Side-chain replacements in a minibinder for a Corynebacterium serine hydrolase

The target was a serine hydrolase from Corynebacterium, possibly a single domain of the protein.

Target sequence: MRKRLIAGLLSAALLAGCGSPPQPPPPTVTVWVTPTPTPEPPPPESPEEQGTVREAVDRVIDRYGGEAEVAFFDGEQARTAGLVQDAPAWSTVKIPIAVAALRRDPSLVGAVQTAVRVSDNQAAQQLWLSLGTPEEAGRATEAILAEAGVATAVQAAVTRPEFSSFGQTRWTPQDQVVFAARLPCLADAEPVLAAMGQIAAGQDYGLGIIPGAHYKGGWGPDPDGRYVVRQFGLVPTDGGQGVSPVALIVRPASGQYADGQAMLTALAQQLPDLPAVDCRA

The binder was a minibinder of 90 residues with three helices.

Starting sequence: SRIVRRMMYQVEDMMDGLAQFIQDMEEYADNGRELSEEEKEQLAMLKSLFRQAMDLYDALKEMDDDGNKDEEELERLRRVLRRLMFDFYN

The two are predicted to dock like this:
């Protein structure tokens, strides 16, 4: 079949609207990183990465409009550039769920691979249900996040009946960087991390353009129809001797998924070489 | 009605996302890279969702064009929409 229907739906007309520049969101640095007026100069290695990431965010917002945020490790702490407010985790939260499930039942490794590699919602539901009641599953997932130093509350109650409860969790990009930095050291996380290096065709935009990246994406509509598109994970450093955690999130002005994919890819293309993190340190 | 037209917008947005995924996966395969069995199953599922979304859109459009106010039919179509959205979005 020539897939005429598919080609017609992906016509250039659907992409033509993304050429108009919307107003950029206000640039922000989180309150956590608000500088104390410093009598001491900051270490030189931090400001260059912050400035380069901020410039990448600004360029992507200039081109696509909407909102964009990048969280990254600057050598000392998690930092952010840009801001995407009040966004669900979507499928990114499948990672701590998978670690929790696999830790309890190693026979779930096949479901873990499918839930991570292709982001399969039935496989993710199997993992979630293996953790007990919704409240028990939420607590088990929160315990995994807490091992990484993250205090995110996992949503166990269904509030949007067309979506999973856990996908509506408010998991910030900064907390995703904190989690990703520890992920390689979490007990029973190795098969989950390996699957994050094997993301399926069609989902390998953004961080997927970086050889050796291990990541997980998520996407879906806000109640007002705008799309959130996000990824987080670990990218190899220069020379491939270490990894650095990164989290990307966007809301394109067009409200279209394809523009969100393009925004994440543009952010990934412009990331500087980021400092390595060692999860044992 | 406003509800029916809002549902039609939701289906259209979902169809645009589905079409992008299907196209990306088919371009991957056309470029000489073999899809895994897992990826082939996902592609088949995405195509099935797309066909069901098209059928849903057609049903909603007919209801909107006719000014149909059958509340039972509207609720049935809303349940179909929820199922498709649950199966697609990540």
């Amino acid at each position: 079949m020539r897939k005429r229907l598919i080609a017609g739906l992906l016509s250039a007309a659907l992409l033509a609207g993304c050429g108009s520049p919307p107003q950029p969101p206000p640039p922000t640095v989180t309150v956590w990183v608000t500088p104390t007026p410093t009598p001491e100069p900051p270490p030189p290695e931090s400001p260059e990465e912050q400035g380069t990431v901020r410039e990448a965010v600004d360029r992507v917002i200039d081109r696509y409009g909407g909102e964009a945020e990048v969280a990254f490790f600057d050598g000392e702490q998690a930092r952010t550039a840009g801001l995407v407010q009040d966004a669900p985790a979507w499928s990114t939260v499948k990672i701590p769920i998978a670690v929790a499930a696999l830790r309890r039942d190693p026979s779930l490794v096949g479901a873990v691979q499918t839930a991570v590699r292709v982001s399969d919602n039935q496989a993710a539901q199997q993992l979630w249900l293996s953790l007990g009641t919704p409240e028990e599953a939420g607590r088990a997932t929160e315990a995994i996040l807490a091992e990484a130093g993250v205090a995110t509350a996992v949503q166990a109650a269904v509030t949007r009946p067309e979506f999973s409860s856990f996908g509506q969790t408010r998991w910030t990009p900064q907390d995703q960087v904190v989690f990703a930095a520890r992920l390689p050291c979490l007990a029973d996380a190795e098969p989950v991390l390996a699957a994050m290096g094997q993301i399926a065709a069609g989902q390998d935009y953004g961080l997927g353009i970086i050889p050796g990246a291990h990541y997980k994406g998520g996407w879906g509509p806000d109640p007002d129809g705008r799309y959130v598109v996000r990824q987080f994970g670990l990218v190899p450093t220069d020379g491939g001797q270490g990894v650095s955690p990164v989290a990307l999130i966007v809301r394109p002005a067009s409200g279209q998924y394809a523009d969100g994919q393009a925004m994440l890819t543009a952010l990934a293309q412009q990331l500087p070489d980021l400092p390595a993190v060692d999860c044992r340190a | 009605s406003r509800i029916v037209r809002r549902m039609m917008y939701q289906v259209e947005d979902m169809m645009d996302g589905l079409a992008q995924f299907i196209q990306d996966m088919e371009e991957y395969a056309d470029n000489g890279r073999e899809l895994s069995e897992e990826e082939k199953e996902q592609l088949a599922m995405l195509k099935s969702l797309f066909r069901q979304a098209m059928d849903l859109y057609d049903a909603l459009k007919e209801m909107d064009d006719d000014g149909n106010k059958d509340e039972e039919e509207l609720e049935r179509l809303r349940r179909v929409l929820r199922r498709l959205m649950f199966d697609f979005y990540n």

The target's site combined strand residues, including Trp219 and Tyr227, helical residues such as Ser91 and Asn121, and loops spanning Pro161 to Ser164 and Ala200 to Asp204. Every structure and binding outcome described here came from computation rather than experiment.

The first trial, L35M, replaced a binder loop residue that grazed the target's Ala201. The model suggested that it hindered recognition of the target, and it was dropped. Met35 made no steady contact and the binder shifted, although so faint a lost contact hardly explained the result.

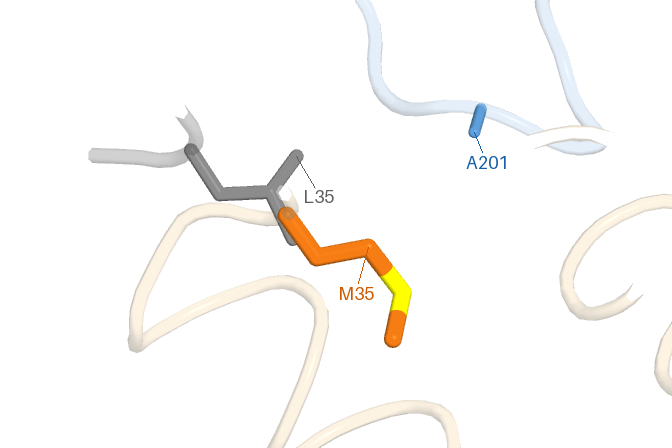
L35M near the target's Ala201, with the old side chain in gray, the new one in orange and target residues in blue. These views use one predicted model apiece and draw its polar contacts as dashes; the description keeps to bonds found in a majority of the models.

The second trial, F21Y, changed a ring in the binder's first helix that lay against the target's Gly202, Gln203, Trp219 and Tyr257. Against the best design so far, the variant won on predicted affinity and was carried forward. Tyr21 left Tyr257 but kept the other packing and hydrogen-bonded to Gln203, suggesting that a hydroxyl suited this partly polar surface. As the binder moved, its Asp24 gained a hydrogen bond to the target's Gln261, while its Tyr89 lost one to Tyr227.

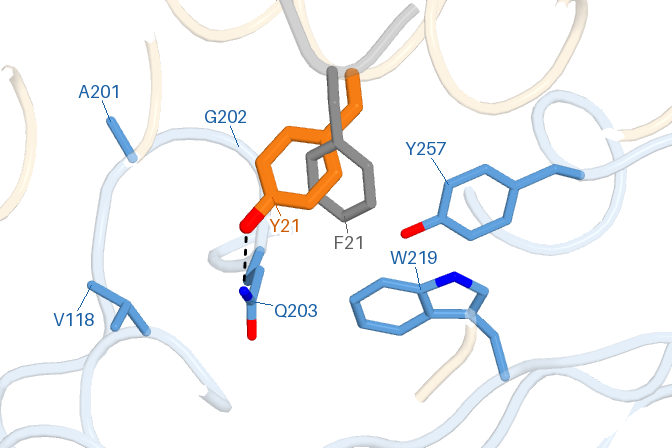
F21Y beside the target's Gly202, Gln203, Trp219 and Tyr257.

In the third trial, E39W removed a second-helix glutamate that rested on the target's Ala200 and hydrogen-bonded to the backbone of Ala201. The computed verdict for binding was a large impairment, and the replacement was discarded. The binder could no longer be placed reliably. Tryptophan was probably too bulky here, and it could not accept a backbone hydrogen bond as a carboxylate can.

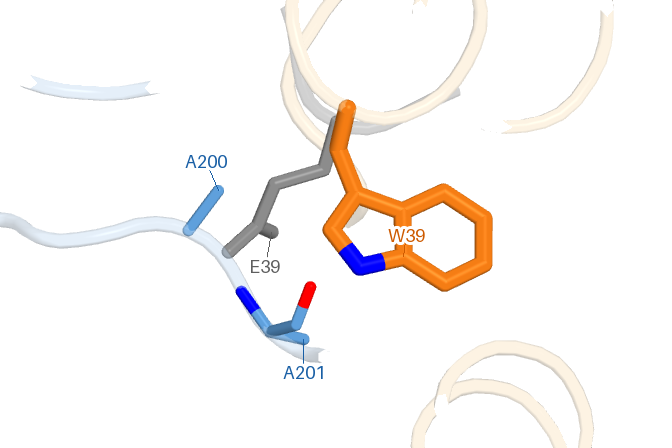
E39W at the target's Ala200 and Ala201.

The fourth trial, E27D, shortened a first-helix side chain with no lasting target contact. Next to the best design so far, the variant was predicted to bind about equally well, and it was not kept. The binder shifted, but Asp27 also found no partner, consistent with a position outside the interface.

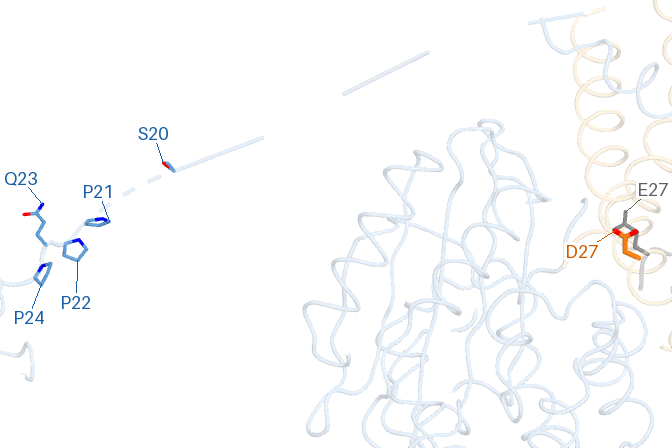
E27D with the target's Ser20 to Pro24.

The fifth trial was M15V/R82Y. The binder's Met15, in the first helix, brushed the target's Ile6, and its Arg82, in the third, lay on Pro161 and Glu162. The model suggested that the pair enhanced recognition, and both were retained. Val15 settled against Ile6, while Tyr82 kept the arginine's partners. A compact aliphatic group may have suited the isoleucine, and a flat ring the proline, but neither replacement could be credited alone.

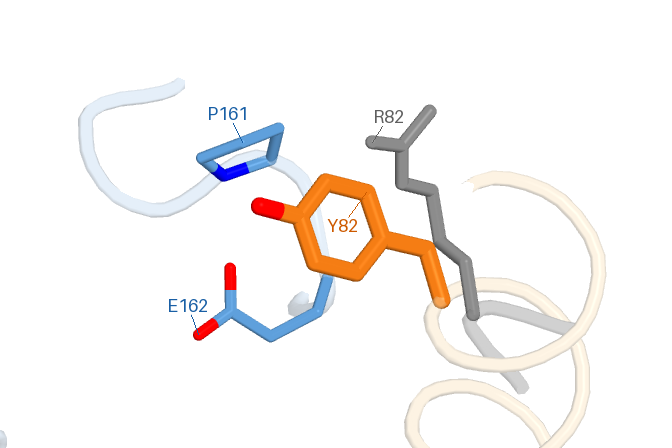
R82Y against the target's Pro161 and Glu162.

The sixth trial, N90E, altered the binder's C-terminal residue, which hydrogen-bonded to the target's Ser91, Lys94 and Ser119, packed against Ser119 and Trp219, and made backbone bonds with Ser91 and Trp219. The variant lost heavily on predicted affinity and was set aside. The backbone bonds survived, but Glu90 turned toward the target's Trp90, Asn121, Phe163 and Ser164, and the binder's Phe86 lost contact with Ser164. The longer, charged side chain apparently fitted poorly where a small neutral amide had sat.

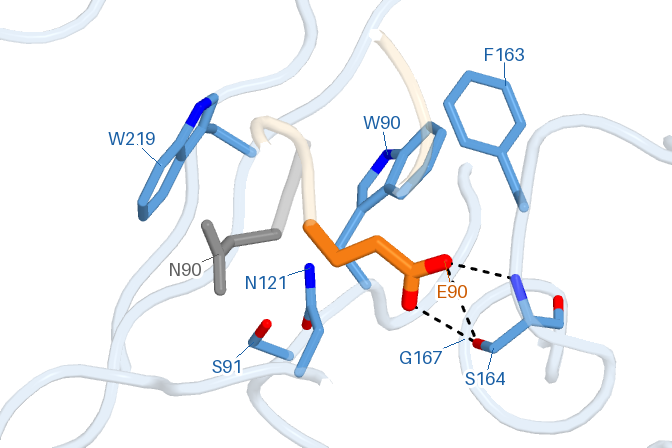
N90E among the target's Trp90, Ser91, Asn121, Phe163, Ser164 and Trp219.

In the seventh trial, F86L replaced a third-helix ring that covered the target's Glu162, Phe163 and Ser164, while its backbone bonded to Asn121 and Glu162. The predicted verdict was a severe impairment, so Phe86 stayed. Leu86 preserved the backbone bonds but packed only against Phe163, which suggested that this loop needed a broad aromatic face.

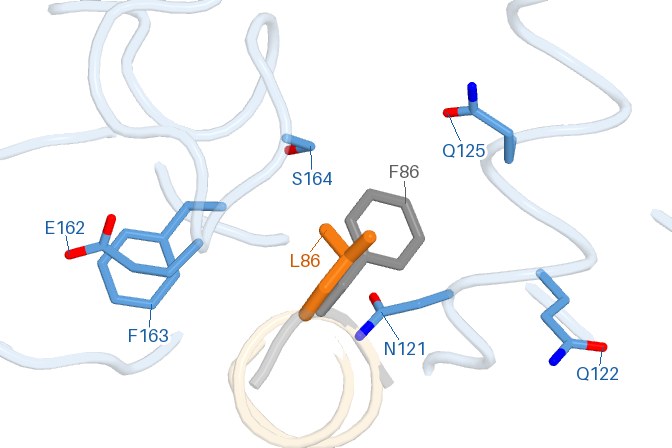
F86L beside the target's Asn121 and Glu162 to Ser164.

The eighth trial, I22F/L43Y, changed residues in the binder's first and second helices, neither in steady contact with the target. Modelled binding was about as good as before, and neither was adopted. Phe22 stayed out of contact, whereas Tyr43 packed on the target's Leu14 and bonded to its backbone. The binder's Gln42 gained a bond to the backbone of Val118, but its Tyr21 lost Gln203 and Trp219, so gains and losses may have cancelled.

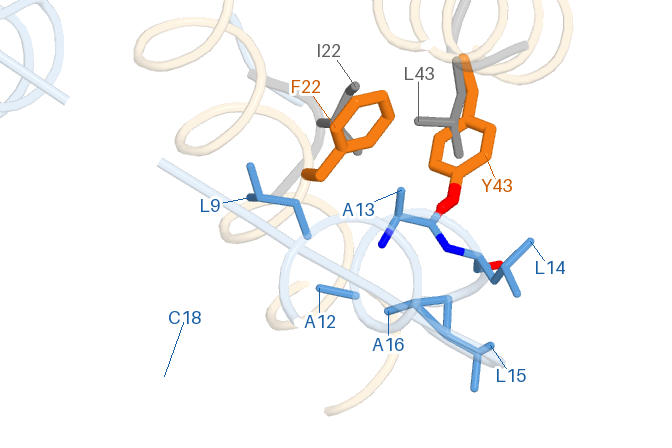
I22F/L43Y with the target's Leu9 and Ala12 to Ala16.

The ninth trial, R33N/N90E, combined a binder loop position lacking steady contacts with the terminal asparagine held by the target's Ser91, Lys94, Ser119 and Trp219. The model suggested that recognition was greatly hindered, and the pair was dropped. Asn33 found no partner, and Glu90 again turned toward Trp90 and Ser164. Since N90E alone had been similarly costly, it was the likely cause.

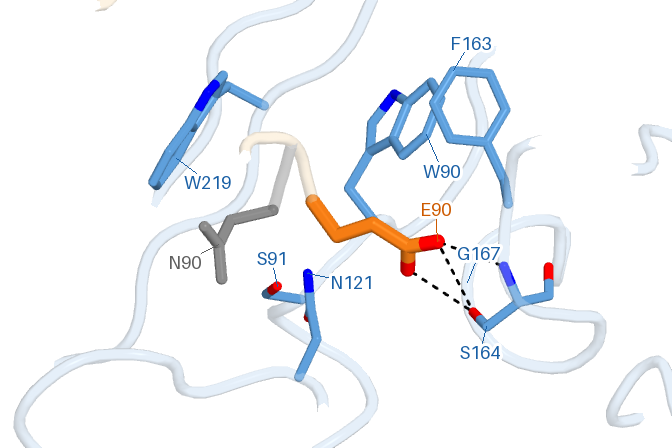
N90E with the target's Trp90, Ser91, Ser164 and Trp219.

The tenth trial, E12S, replaced a first-helix glutamate that had no regular partner on the target. The variant roughly tied on predicted affinity and was not carried forward. Ser12 skimmed the target's Pro25 and Pro27, and the binder's Arg5 reached Pro21 and Pro22. Contacts with this proline-rich, possibly mobile stretch seemed to add little.

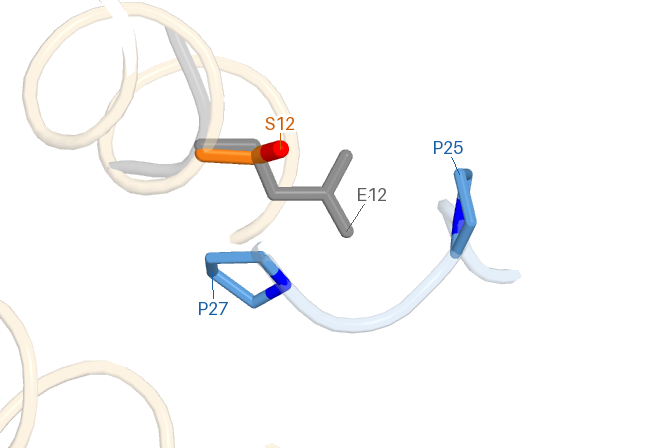
E12S near the target's Pro25 and Pro27, with the old binder laid onto the new pose.

In the eleventh trial, G17N added a side chain to a first-helix position that only just reached the target's Tyr257. The computed verdict for binding was improvement, and the replacement was kept. Asn17 packed against Tyr257 and hydrogen-bonded to Tyr227, so a small amide plausibly filled a gap between the tyrosines. With the binder repositioned, its Asp13 also engaged Tyr227 and its Phe88 met Trp219, although its Gln20 and Asp24 lost the target's Ala258 and Gln261, respectively.

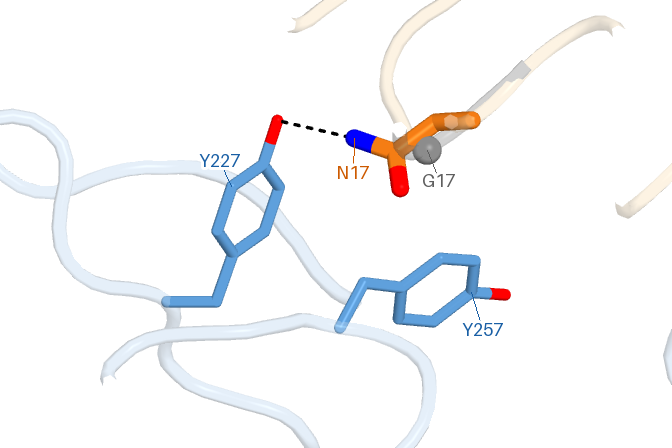
G17N with the target's Tyr227 and Tyr257.

The twelfth trial was Y82T/N90E. The binder's Tyr82 lay on the target's Pro161 and Glu162, and its Asn90 now engaged Ser91, Ser119 and Trp219. The variant was predicted to bind worse than the best design so far and was discarded. Thr82 lost Pro161, while Glu90 this time stayed with Ser119 and Trp219, which may explain why the loss was milder than with the earlier glutamates. Either the missing ring or the added charge could have been responsible.

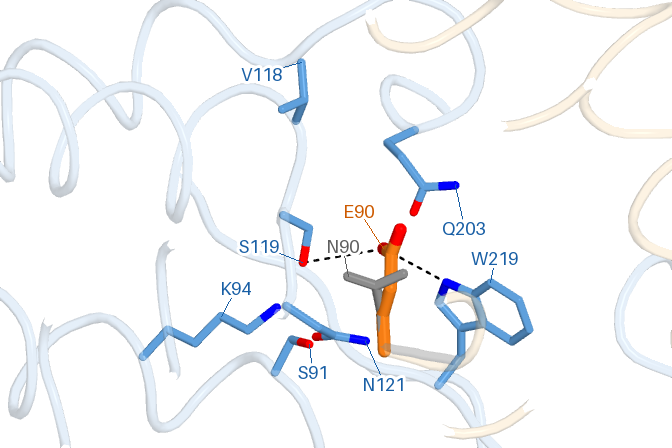
N90E among the target's Ser91, Lys94, Ser119 and Trp219.

The thirteenth trial, F86W, enlarged the binder's ring over the target's Glu162, Phe163 and Ser164. The model suggested that recognition was largely unaffected, and phenylalanine was retained. Trp86 kept Glu162 and Phe163 and exchanged Ser164 for Asn121, Gln122 and Gln125, while the binder's Asn90 stopped packing on Ser119. Taken with the leucine result, this implied that aromatic cover mattered but extra size offered no net benefit.

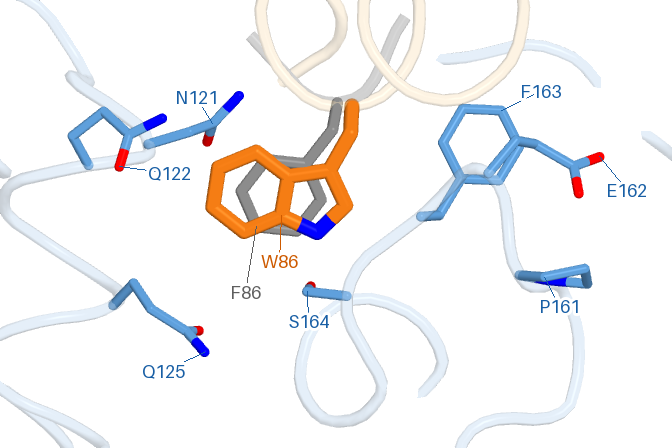
F86W beside the target's Asn121, Gln122, Gln125 and Pro161 to Ser164.

The fourteenth trial was M54E/Y89G. The binder's Met54, in the second helix, grazed the target's Lys3, and its Tyr89, in the terminal loop, packed against Phe163, Trp219, Pro221 and Tyr227 and hydrogen-bonded to the last. The variant lost by a wide margin on predicted affinity, and neither replacement was kept. Glu54 touched Ile6, and Gly89 retained only a backbone bond to Asn121. Emptying an aromatic pocket was the likelier cause, though the two replacements were not separated.

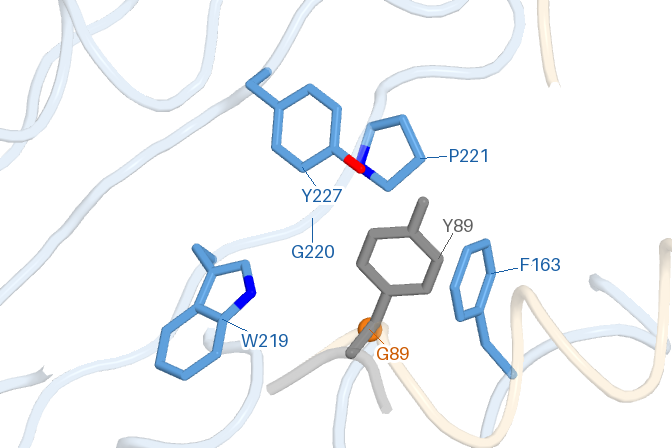
Y89G among the target's Phe163, Trp219, Gly220, Pro221 and Tyr227.

The best design overall carried M15V/G17N/F21Y/R82Y. It was predicted to bind far better than the starting design, and its interface was modelled with confidence.

Final sequence: SRIVRRMMYQVEDMVDNLAQYIQDMEEYADNGRELSEEEKEQLAMLKSLFRQAMDLYDALKEMDDDGNKDEEELERLRRVLYRLMFDFYN

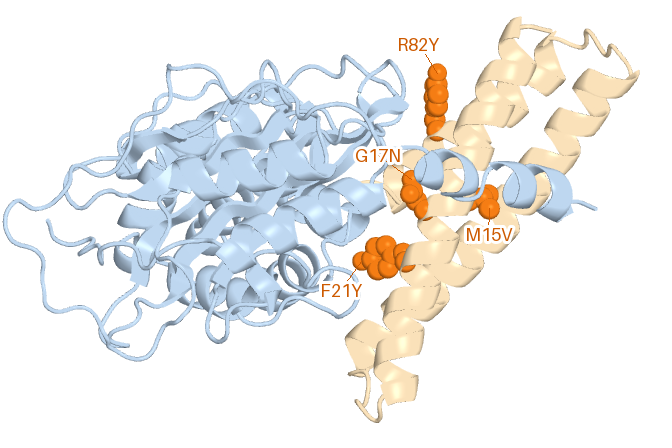
The whole final complex, with the target in pale blue, the binder in pale orange and side chains that differ from the start as orange spheres.

For this target, the predictions favored an interface anchored by the binder's C-terminal residues: an aromatic ring at position 86 over the target's Glu162 and Phe163, probably tyrosine at 89 in the pocket by Pro221 and Tyr227, and asparagine at 90 beside Ser91, Ser119 and Trp219. Elsewhere on the binder they favored asparagine at 17 for the target's two tyrosines, tyrosine at 21 for Gln203, glutamate at 39 for the backbone of Ala201, and Val15 and Tyr82 as a pair. They weighed against leucine at 86, glutamate at 90, tryptophan at 39, methionine at 35 and probably loss of the ring at 89, and gave little reward for new contacts with the target's Leu14 or its proline-rich stretch.